# Mutating a minibinder against an anti-sigma regulatory factor

The target is an anti-sigma regulatory factor from *Embleya hyalina*.

Target sequence: MARRLLVGAMETAGVDREIAMEIGLALSEACANVVEHARGGPYSEYQIRAGITGDCCRVEIIDGGPGFPVERLRGLSAMAGPGAENGRGLMLIRAMTDHVQLSNHPRRGAVLRFEKTLRWRKDALVPVS

Starting binder: MEEIFFSLIKAFLKKAKEEDGPLKLKPRDFKLTIEISKSGKVVVRLKNLKTGKVLKESFELEQ

Folding the sequences together gives this model.
Amino acid sequence: MARRLLVGAMETAGVDREIAMEIGLALSEACANVVEHARGGPYSEYQIRAGITGDCCRVEIIDGGPGFPVERLRGLSAMAGPGAENGRGLMLIRAMTDHVQLSNHPRRGAVLRFEKTLRWRKDALVPVS
Amino acid sequence: MEEIFFSLIKAFLKKAKEEDGPLKLKPRDFKLTIEISKSGKVVVRLKNLKTGKVLKESFELEQ
């Protein structure tokens, strides 16, 4: 549901289809990462916040729970851990985006954020100068 | 449901252009925010960064 809404919104606004599809795929991987690795359990509740300002799209997945295990946050700054399946998901997100970051927030819980530079179509509803 | 959402996005952008008159809105002139909760509540905000005006709409996805 959320992937189709975000991709559809970006295409409606005039974002190039390839860029919108990559953001959609990154969103799917990011949501799976939060559900699998944050401590929220199998019914992990999360909120998606997506924003477009200038030529930048920022997406946050926020689970409202106890956050990621500390070991998970440390692994993000090192290369993918040996044999860890969780490192593969982050590599996929990083390959499709400009930046990805995991963090813990006192009120928002586990937060995964990614950013991607947008390309606009010629017929965009938001003109590009 | 998705058609209604996309129509809302289009209406927001058109209304922002009409209120600004002949001036074109550029990507740097607005901020679009979409928040989606697990319960299916969606909140869309379009802020015109030149005027500070915010257009806000919310709706719920069918469960």

Every structure and binding outcome here comes from computation, not measurement.

## L13→Y + P27→L + F30→D + K31→G

Binder L13, in the helix, packs against target A13 and L125, and loop residue P27 against target W120. F30 and K31, in the first strand, graze target I52 and T53.

Against the starting binder, our initial working design, this variant likely loses on binding. No reliable pose emerges, so the cause is unclear, though aspartate and glycine both favor strands poorly.

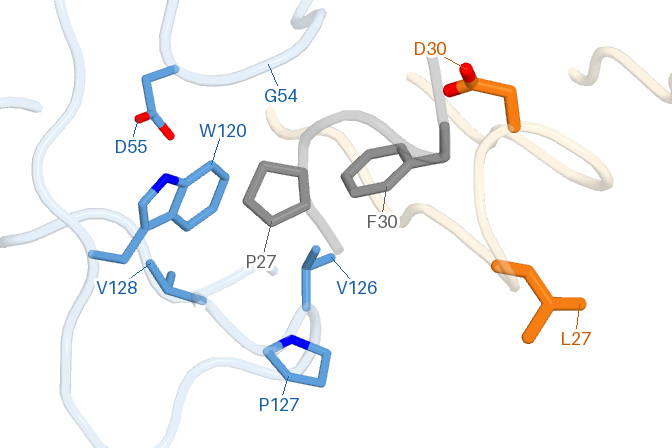
P27→L and F30→D, laid onto the earlier pose near target G54 and W120, with old side chains gray, new ones orange and target residues blue. Each close-up shows one of several predicted models, with close polar atoms joined by dashes; the description keeps to bonds found in a majority of the models.

## L13→F + K24→I + I34→E + L61→W

Besides helix residue L13, this design changes K24, a loop residue without steady contacts; I34, whose backbone pairs with target A50; and L61, a third-strand residue resting on target M1 and L5.

The combination is predicted to impair binding, and its placement is uncertain. Glutamate at 34 may put a charge into nonpolar surroundings.

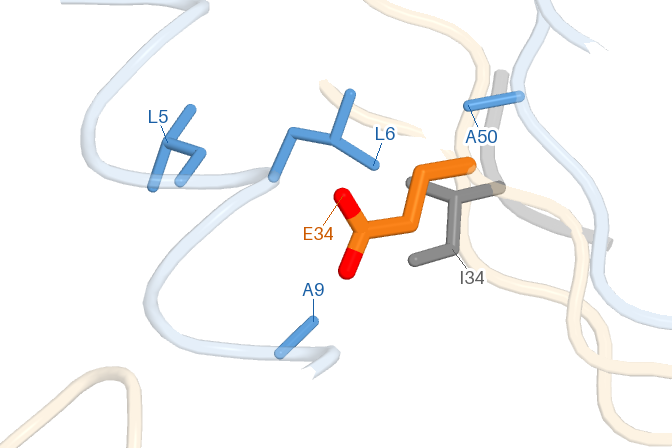
I34→E near target L5, L6, A9 and A50.

## K17→H + P27→F + R28→Y + L32→S

Helix residue K17 hydrogen-bonds to the backbone of target L125. In the loop, P27 touches target W120 and R28 brushes target G54. Strand residue L32 both pairs with and packs against target I52.

The resulting binder is expected to grip less firmly and has no dependable pose. Serine may be too small and polar to replace leucine's packing.

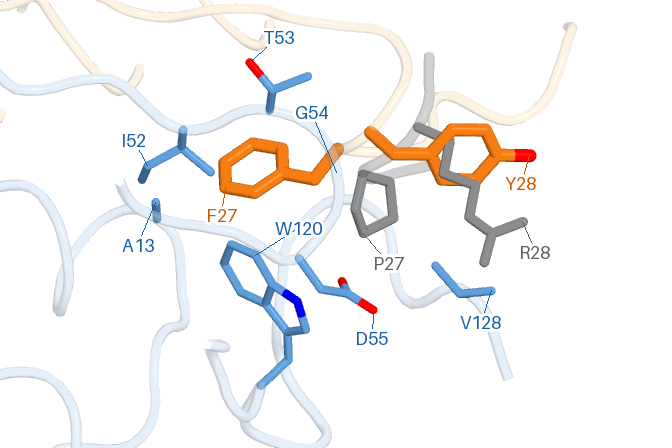
P27→F and R28→Y near target G54, D55 and W120.

## I34→T + I36→A

Both isoleucines pair their backbones with a target strand, I34 with A50 and I36 with I48. The I36 side chain also meets target helix residues A2 and L5.

The computed verdict is a loss, with no trustworthy pose. Both mutations remove hydrophobic surface, which probably supports the strand pairing.

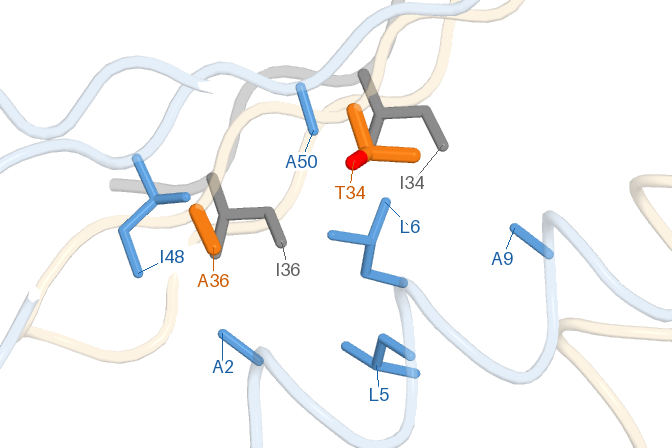
I36→A and I34→T near target A2, L5, I48 and A50.

## I34→V + K38→S

I34 pairs with target A50. K38, in the loop after the strand, touches target E45 and pairs with the target Y46 backbone.

The model estimates essentially unchanged binding, so neither mutation is kept. Valine, still branched and nonpolar, preserves the pairing. Serine adds packing and a hydrogen bond with target Y46, without evident net benefit.

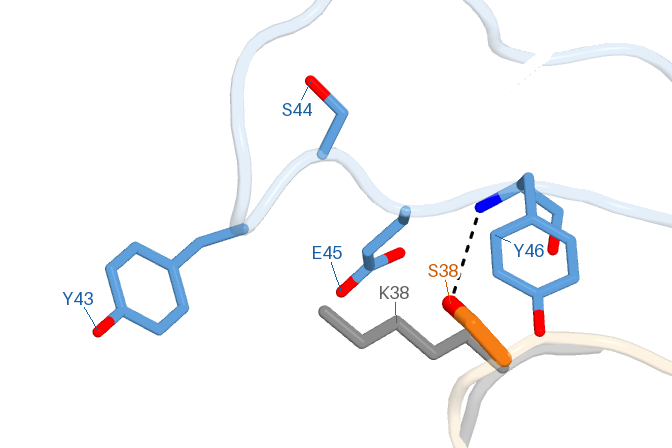
K38→S beside target E45 and Y46.

## L13→A + E35→D

Helix residue L13 lies against target A13 and L125, while strand residue E35 forms a salt bridge with target R49.

Against the working design, the pair likely ties and is set aside. Aspartate retains the salt bridge. The new alanine merely grazes target P127, and binder E2 and K10 lose some packing, so these helix contacts seem dispensable here.

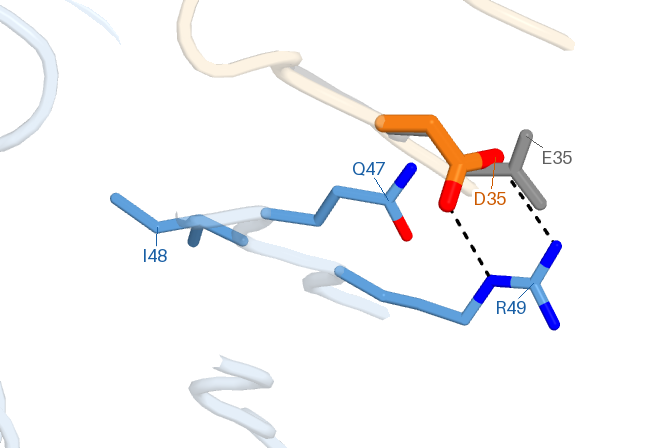
E35→D beside target Q47 and R49.

## K31→R + L32→N

In the first strand, K31 lightly touches target I52 and T53, and L32 pairs with and leans on target I52.

This pair impairs predicted binding and leaves the pose unresolved. Arginine preserves the charge, making polar asparagine beside a hydrophobic partner the likelier culprit.

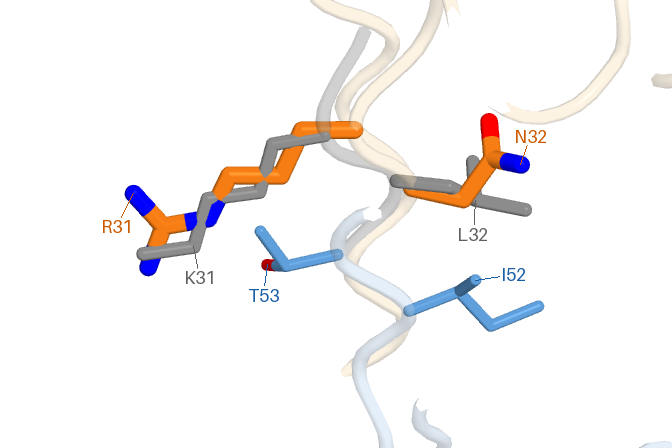
L32→N and K31→R near target I52 and T53.

## T33→I + L61→F

First-strand T33 skims target R49, A50 and G51. Third-strand L61 packs against target M1 and L5.

The pair yields a binder predicted to grip far more firmly, and it becomes the working design. I33 still makes only light contact and F61 keeps the same partners, but binder F30 gains a backbone hydrogen bond to target T53, and K31 now packs there too. Isoleucine may steady the strand while phenylalanine covers the nonpolar patch more fully; their contributions cannot be separated.

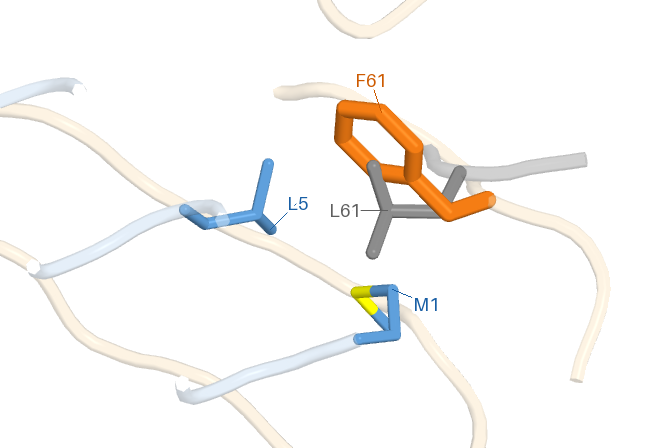
L61→F beside target M1 and L5.

## F30→S + L32→Y

These strand residues hold neighboring target positions: F30 bonds through its backbone to T53, and L32 pairs with and packs against I52.

The predicted verdict is a large loss, without a credible pose. Serine removes an aromatic ring, and tyrosine may crowd the space that leucine fits.

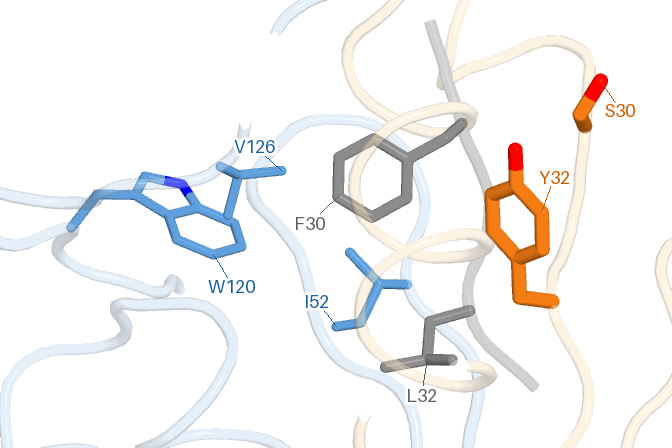
L32→Y and F30→S near target I52, W120 and V126.

## I33→L + E35→S

Along the strand, I33 grazes target R49 and A50, and E35 pairs its charge with target R49.

The model estimates diminished binding. L33 remains peripheral, and S35 trades the salt bridge for a hydrogen bond to target Q47. Since aspartate was tolerated, the missing charge is a plausible cause, although leucine also favors strands less than isoleucine.

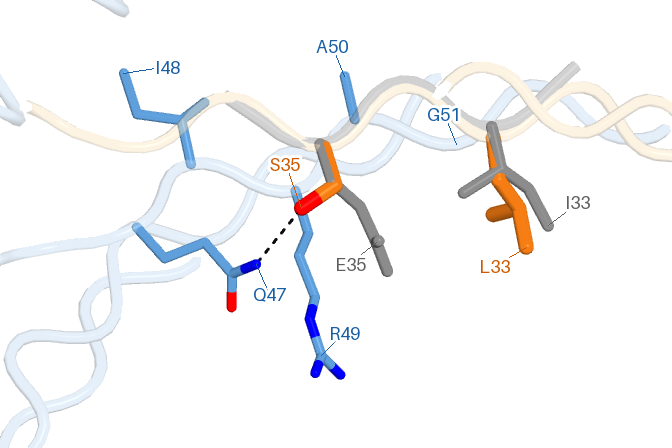
E35→S and I33→L near target Q47, R49 and A50.

## F5→S + L25→I

Helix residue F5 sits on target L5 and A9. Loop residue L25 has only glancing contact with target V126 and P127.

Against the working design, this variant likely loses heavily, and it cannot be placed reliably. Removing the ring between the two helices probably matters more than the conservative loop change.

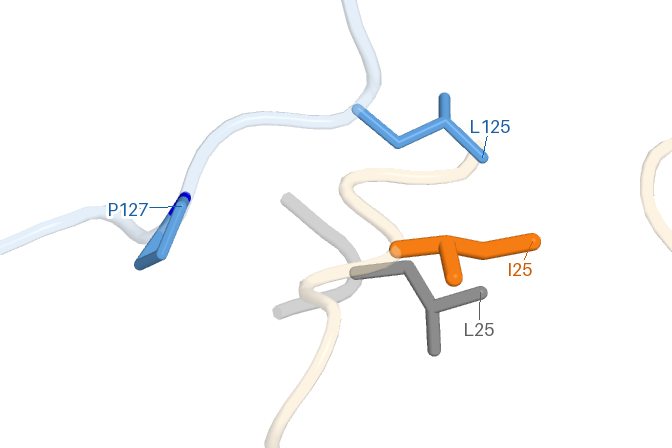
L25→I near target L125 and P127.

## F6→M + K10→R + L25→M + E35→M

In the helix, F6 packs against target L5 and G8, and K10 against target T12 and L125. Loop residue L25 grazes target V126 and P127, and strand residue E35 bridges to target R49.

Together these mutations impair modelled binding. M6 keeps its partners, R10 keeps only target T12, and M25 packs against target P127. M35 touches target R49 but cannot form a salt bridge, again implicating the charge. Binder F30 and K31 also release target T53.

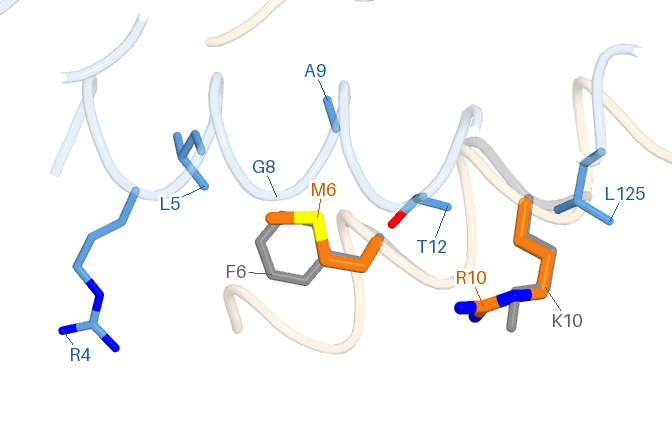
F6→M and K10→R near target L5, G8 and T12.

## L25→N + R28→L + I36→R + F61→V

Loop residues L25 and R28 are marginal, near target V126 and G54 respectively. Strand residues I36 and F61 share target L5, and I36 also pairs with target I48.

This binder is expected to grip far less firmly, and its pose shifts. R36 now pairs with target Y46, V61 scarcely reaches target M1, and binder L28 and F30 meet target A13. Losing two hydrophobic supports around target L5 probably lets the strand slip out of register.

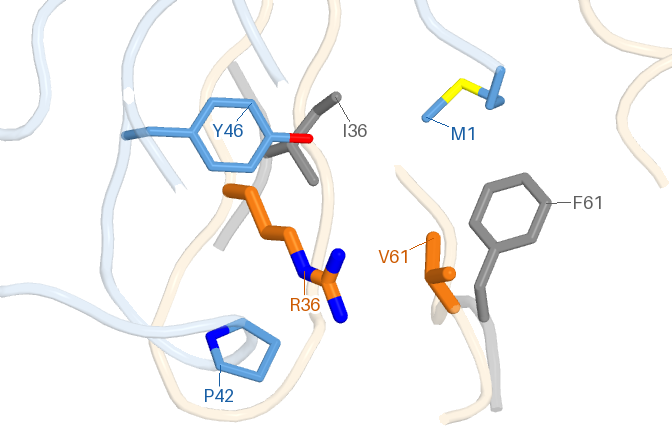
I36→R and F61→V near target M1, P42 and Y46, with the old binder laid onto the new pose.

## M1→S + P22→G

Neither the binder's terminal M1 nor its loop residue P22 makes steady contact with the target.

The computed verdict is a gain, and both mutations enter the working design. The replacements make no steady contact either, so the interface does not explain the result.

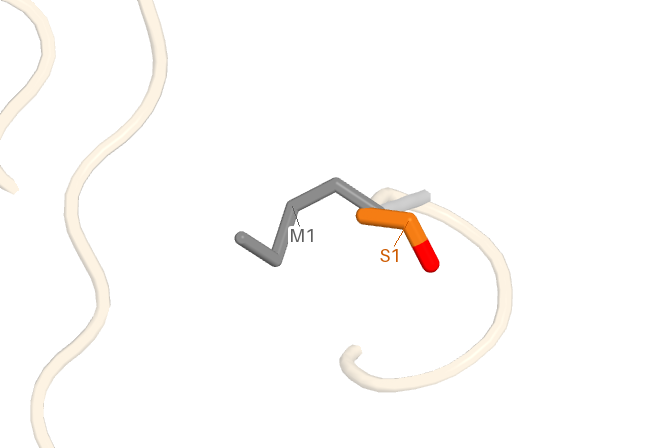
M1→S, with no target residue close enough to draw.

## I9→P + K24→F + P27→V + L32→F

Helix residue I9 packs against target A9 and T12. In the loop, K24 has no steady partner, while P27 now pairs with target G54 and touches target W120 and L125. Strand residue L32 holds target I52.

The model estimates sharply diminished binding and finds no convincing pose. Proline probably disrupts the helix, though the changes at 27 and 32 could contribute.

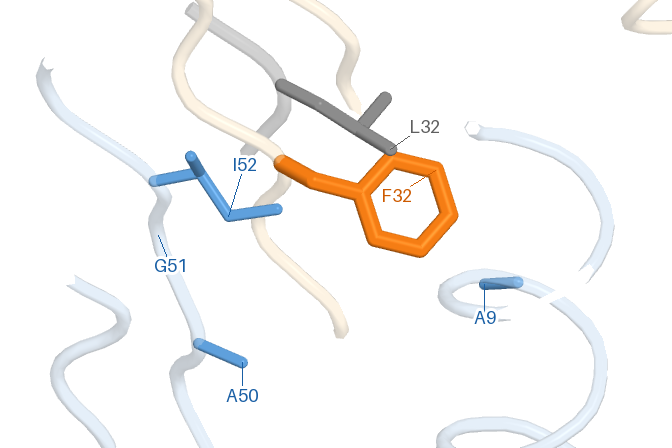
L32→F near target A9, A50 and I52.

## L13→F + L25→T

Helix residue L13 touches target A13, and loop residue L25 skims target L125.

Against the working design, the pair likely loses. F13 reaches additional partners, target L125 and V126, while T25 grazes target P127. However, the bond from binder P27 to target G54 disappears, as do the F30 and K31 contacts with target T53. The larger ring or the altered loop may displace this end of the interface.

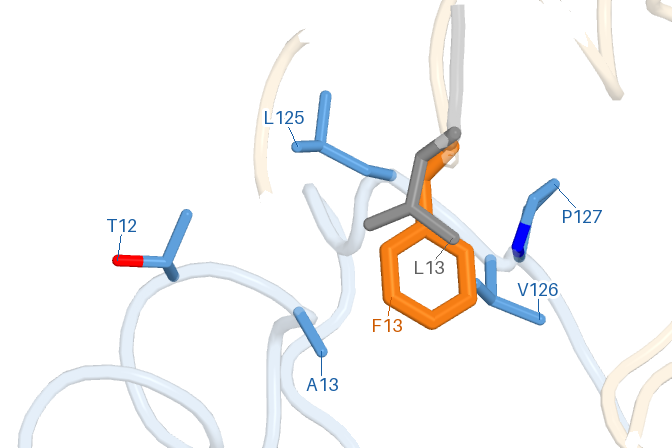
L13→F near target A13, L125 and V126.

## E2→M + P27→W + L32→V + K38→M

Helix residue E2 forms a salt bridge with target R4. Loop residue P27 pairs with target G54, strand residue L32 holds target I52, and loop residue K38 bonds to the backbones of target P42, S44 and Y46.

The set is predicted to impair binding greatly. W27 spreads across target A13, I52, W120 and V126, but the G54 bond and the binder's T53 contacts vanish. M2 loses the salt bridge, V32 keeps only its backbone pairing, and M38 drops the bonds to target P42 and S44. Extra hydrophobic contact apparently cannot replace these specific interactions.

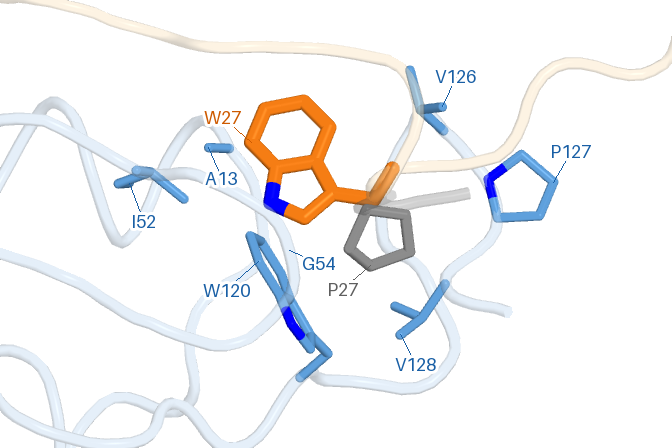
P27→W among target A13, I52, W120 and V126.

## K17→S + I34→V + S37→Y + K38→S

Helix residue K17 now only grazes target V126. In the strand, I34 pairs with target A50 and S37 brushes target Y46 and Q47. Loop residue K38 bonds to the target backbone at P42, S44 and Y46.

These mutations yield a binder predicted to grip more firmly, and all are carried forward. Y37 packs against and hydrogen-bonds to target Q47. S38 holds target E45 and Y46, V34 keeps its pairing, and S17 has no steady partner. Because I34→V + K38→S tied earlier, tyrosine is a plausible source of the gain, but it is never tested alone.

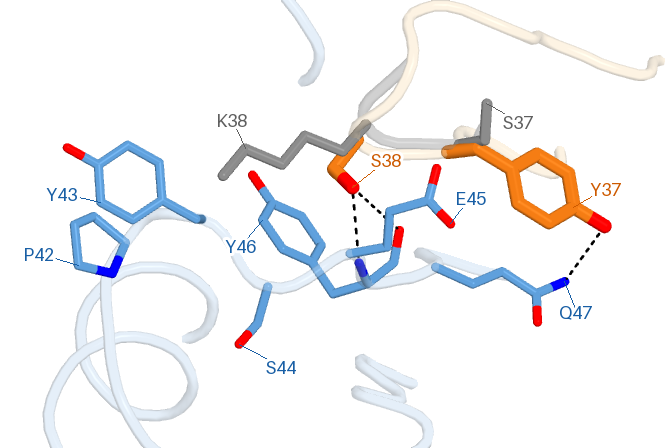
K38→S and S37→Y near target E45, Y46 and Q47.

## F5→L + F6→L + K31→L + G40→L

Helix residues F5 and F6 share target L5 and reach target A9 and G8 respectively. First-strand K31 rests on target T53, and second-strand G40 grazes target M1.

The predicted verdict is a loss. The leucine at 5 gives up target A9, and the one at 6 gives up target L5. L31 adds target G51, while L40 has no steady contact. Leucine probably covers this helix face less well than phenylalanine.

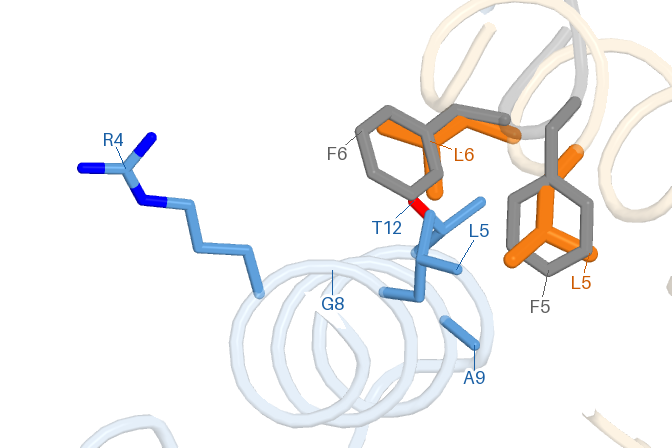
F6→L and F5→L near target L5, G8 and A9.

## What the target wants

The best design carries M1→S + K17→S + P22→G + T33→I + I34→V + S37→Y + K38→S + L61→F. Its predicted binding is far better than the start's, and its modelled interface is confident.

Final binder: SEEIFFSLIKAFLKKASEEDGGLKLKPRDFKLIVEIYSSGKVVVRLKNLKTGKVLKESFEFEQ

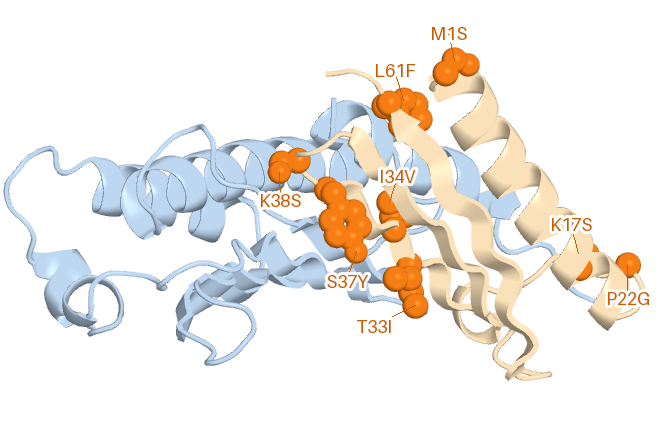
The final complex, with the target pale blue, the binder pale orange and mutated side chains as orange spheres.

The predictions favor a binder strand in register with the target's: binder 32, 34, 36 and 38 pair with target I52, A50, I48 and Y46. They favor leucine at 32, valine or isoleucine at 34, and isoleucine at 33 and 36. An acid at 35 suits target R49, and tyrosine at 37 suits target Q47. Binder P27, F30 and K31 secure the far end around target T53, G54 and W120.

Against the target helix, the predictions favor aromatics at binder 5, 6 and 61 around target L5, with I9 against target A9 and T12, and E2 facing target R4.

Since mutations always came in groups, these preferences are inferences. They argue against polar side chains at binder 32, 34 and 36, proline within the helix, and added bulk at 13, 27 or 32.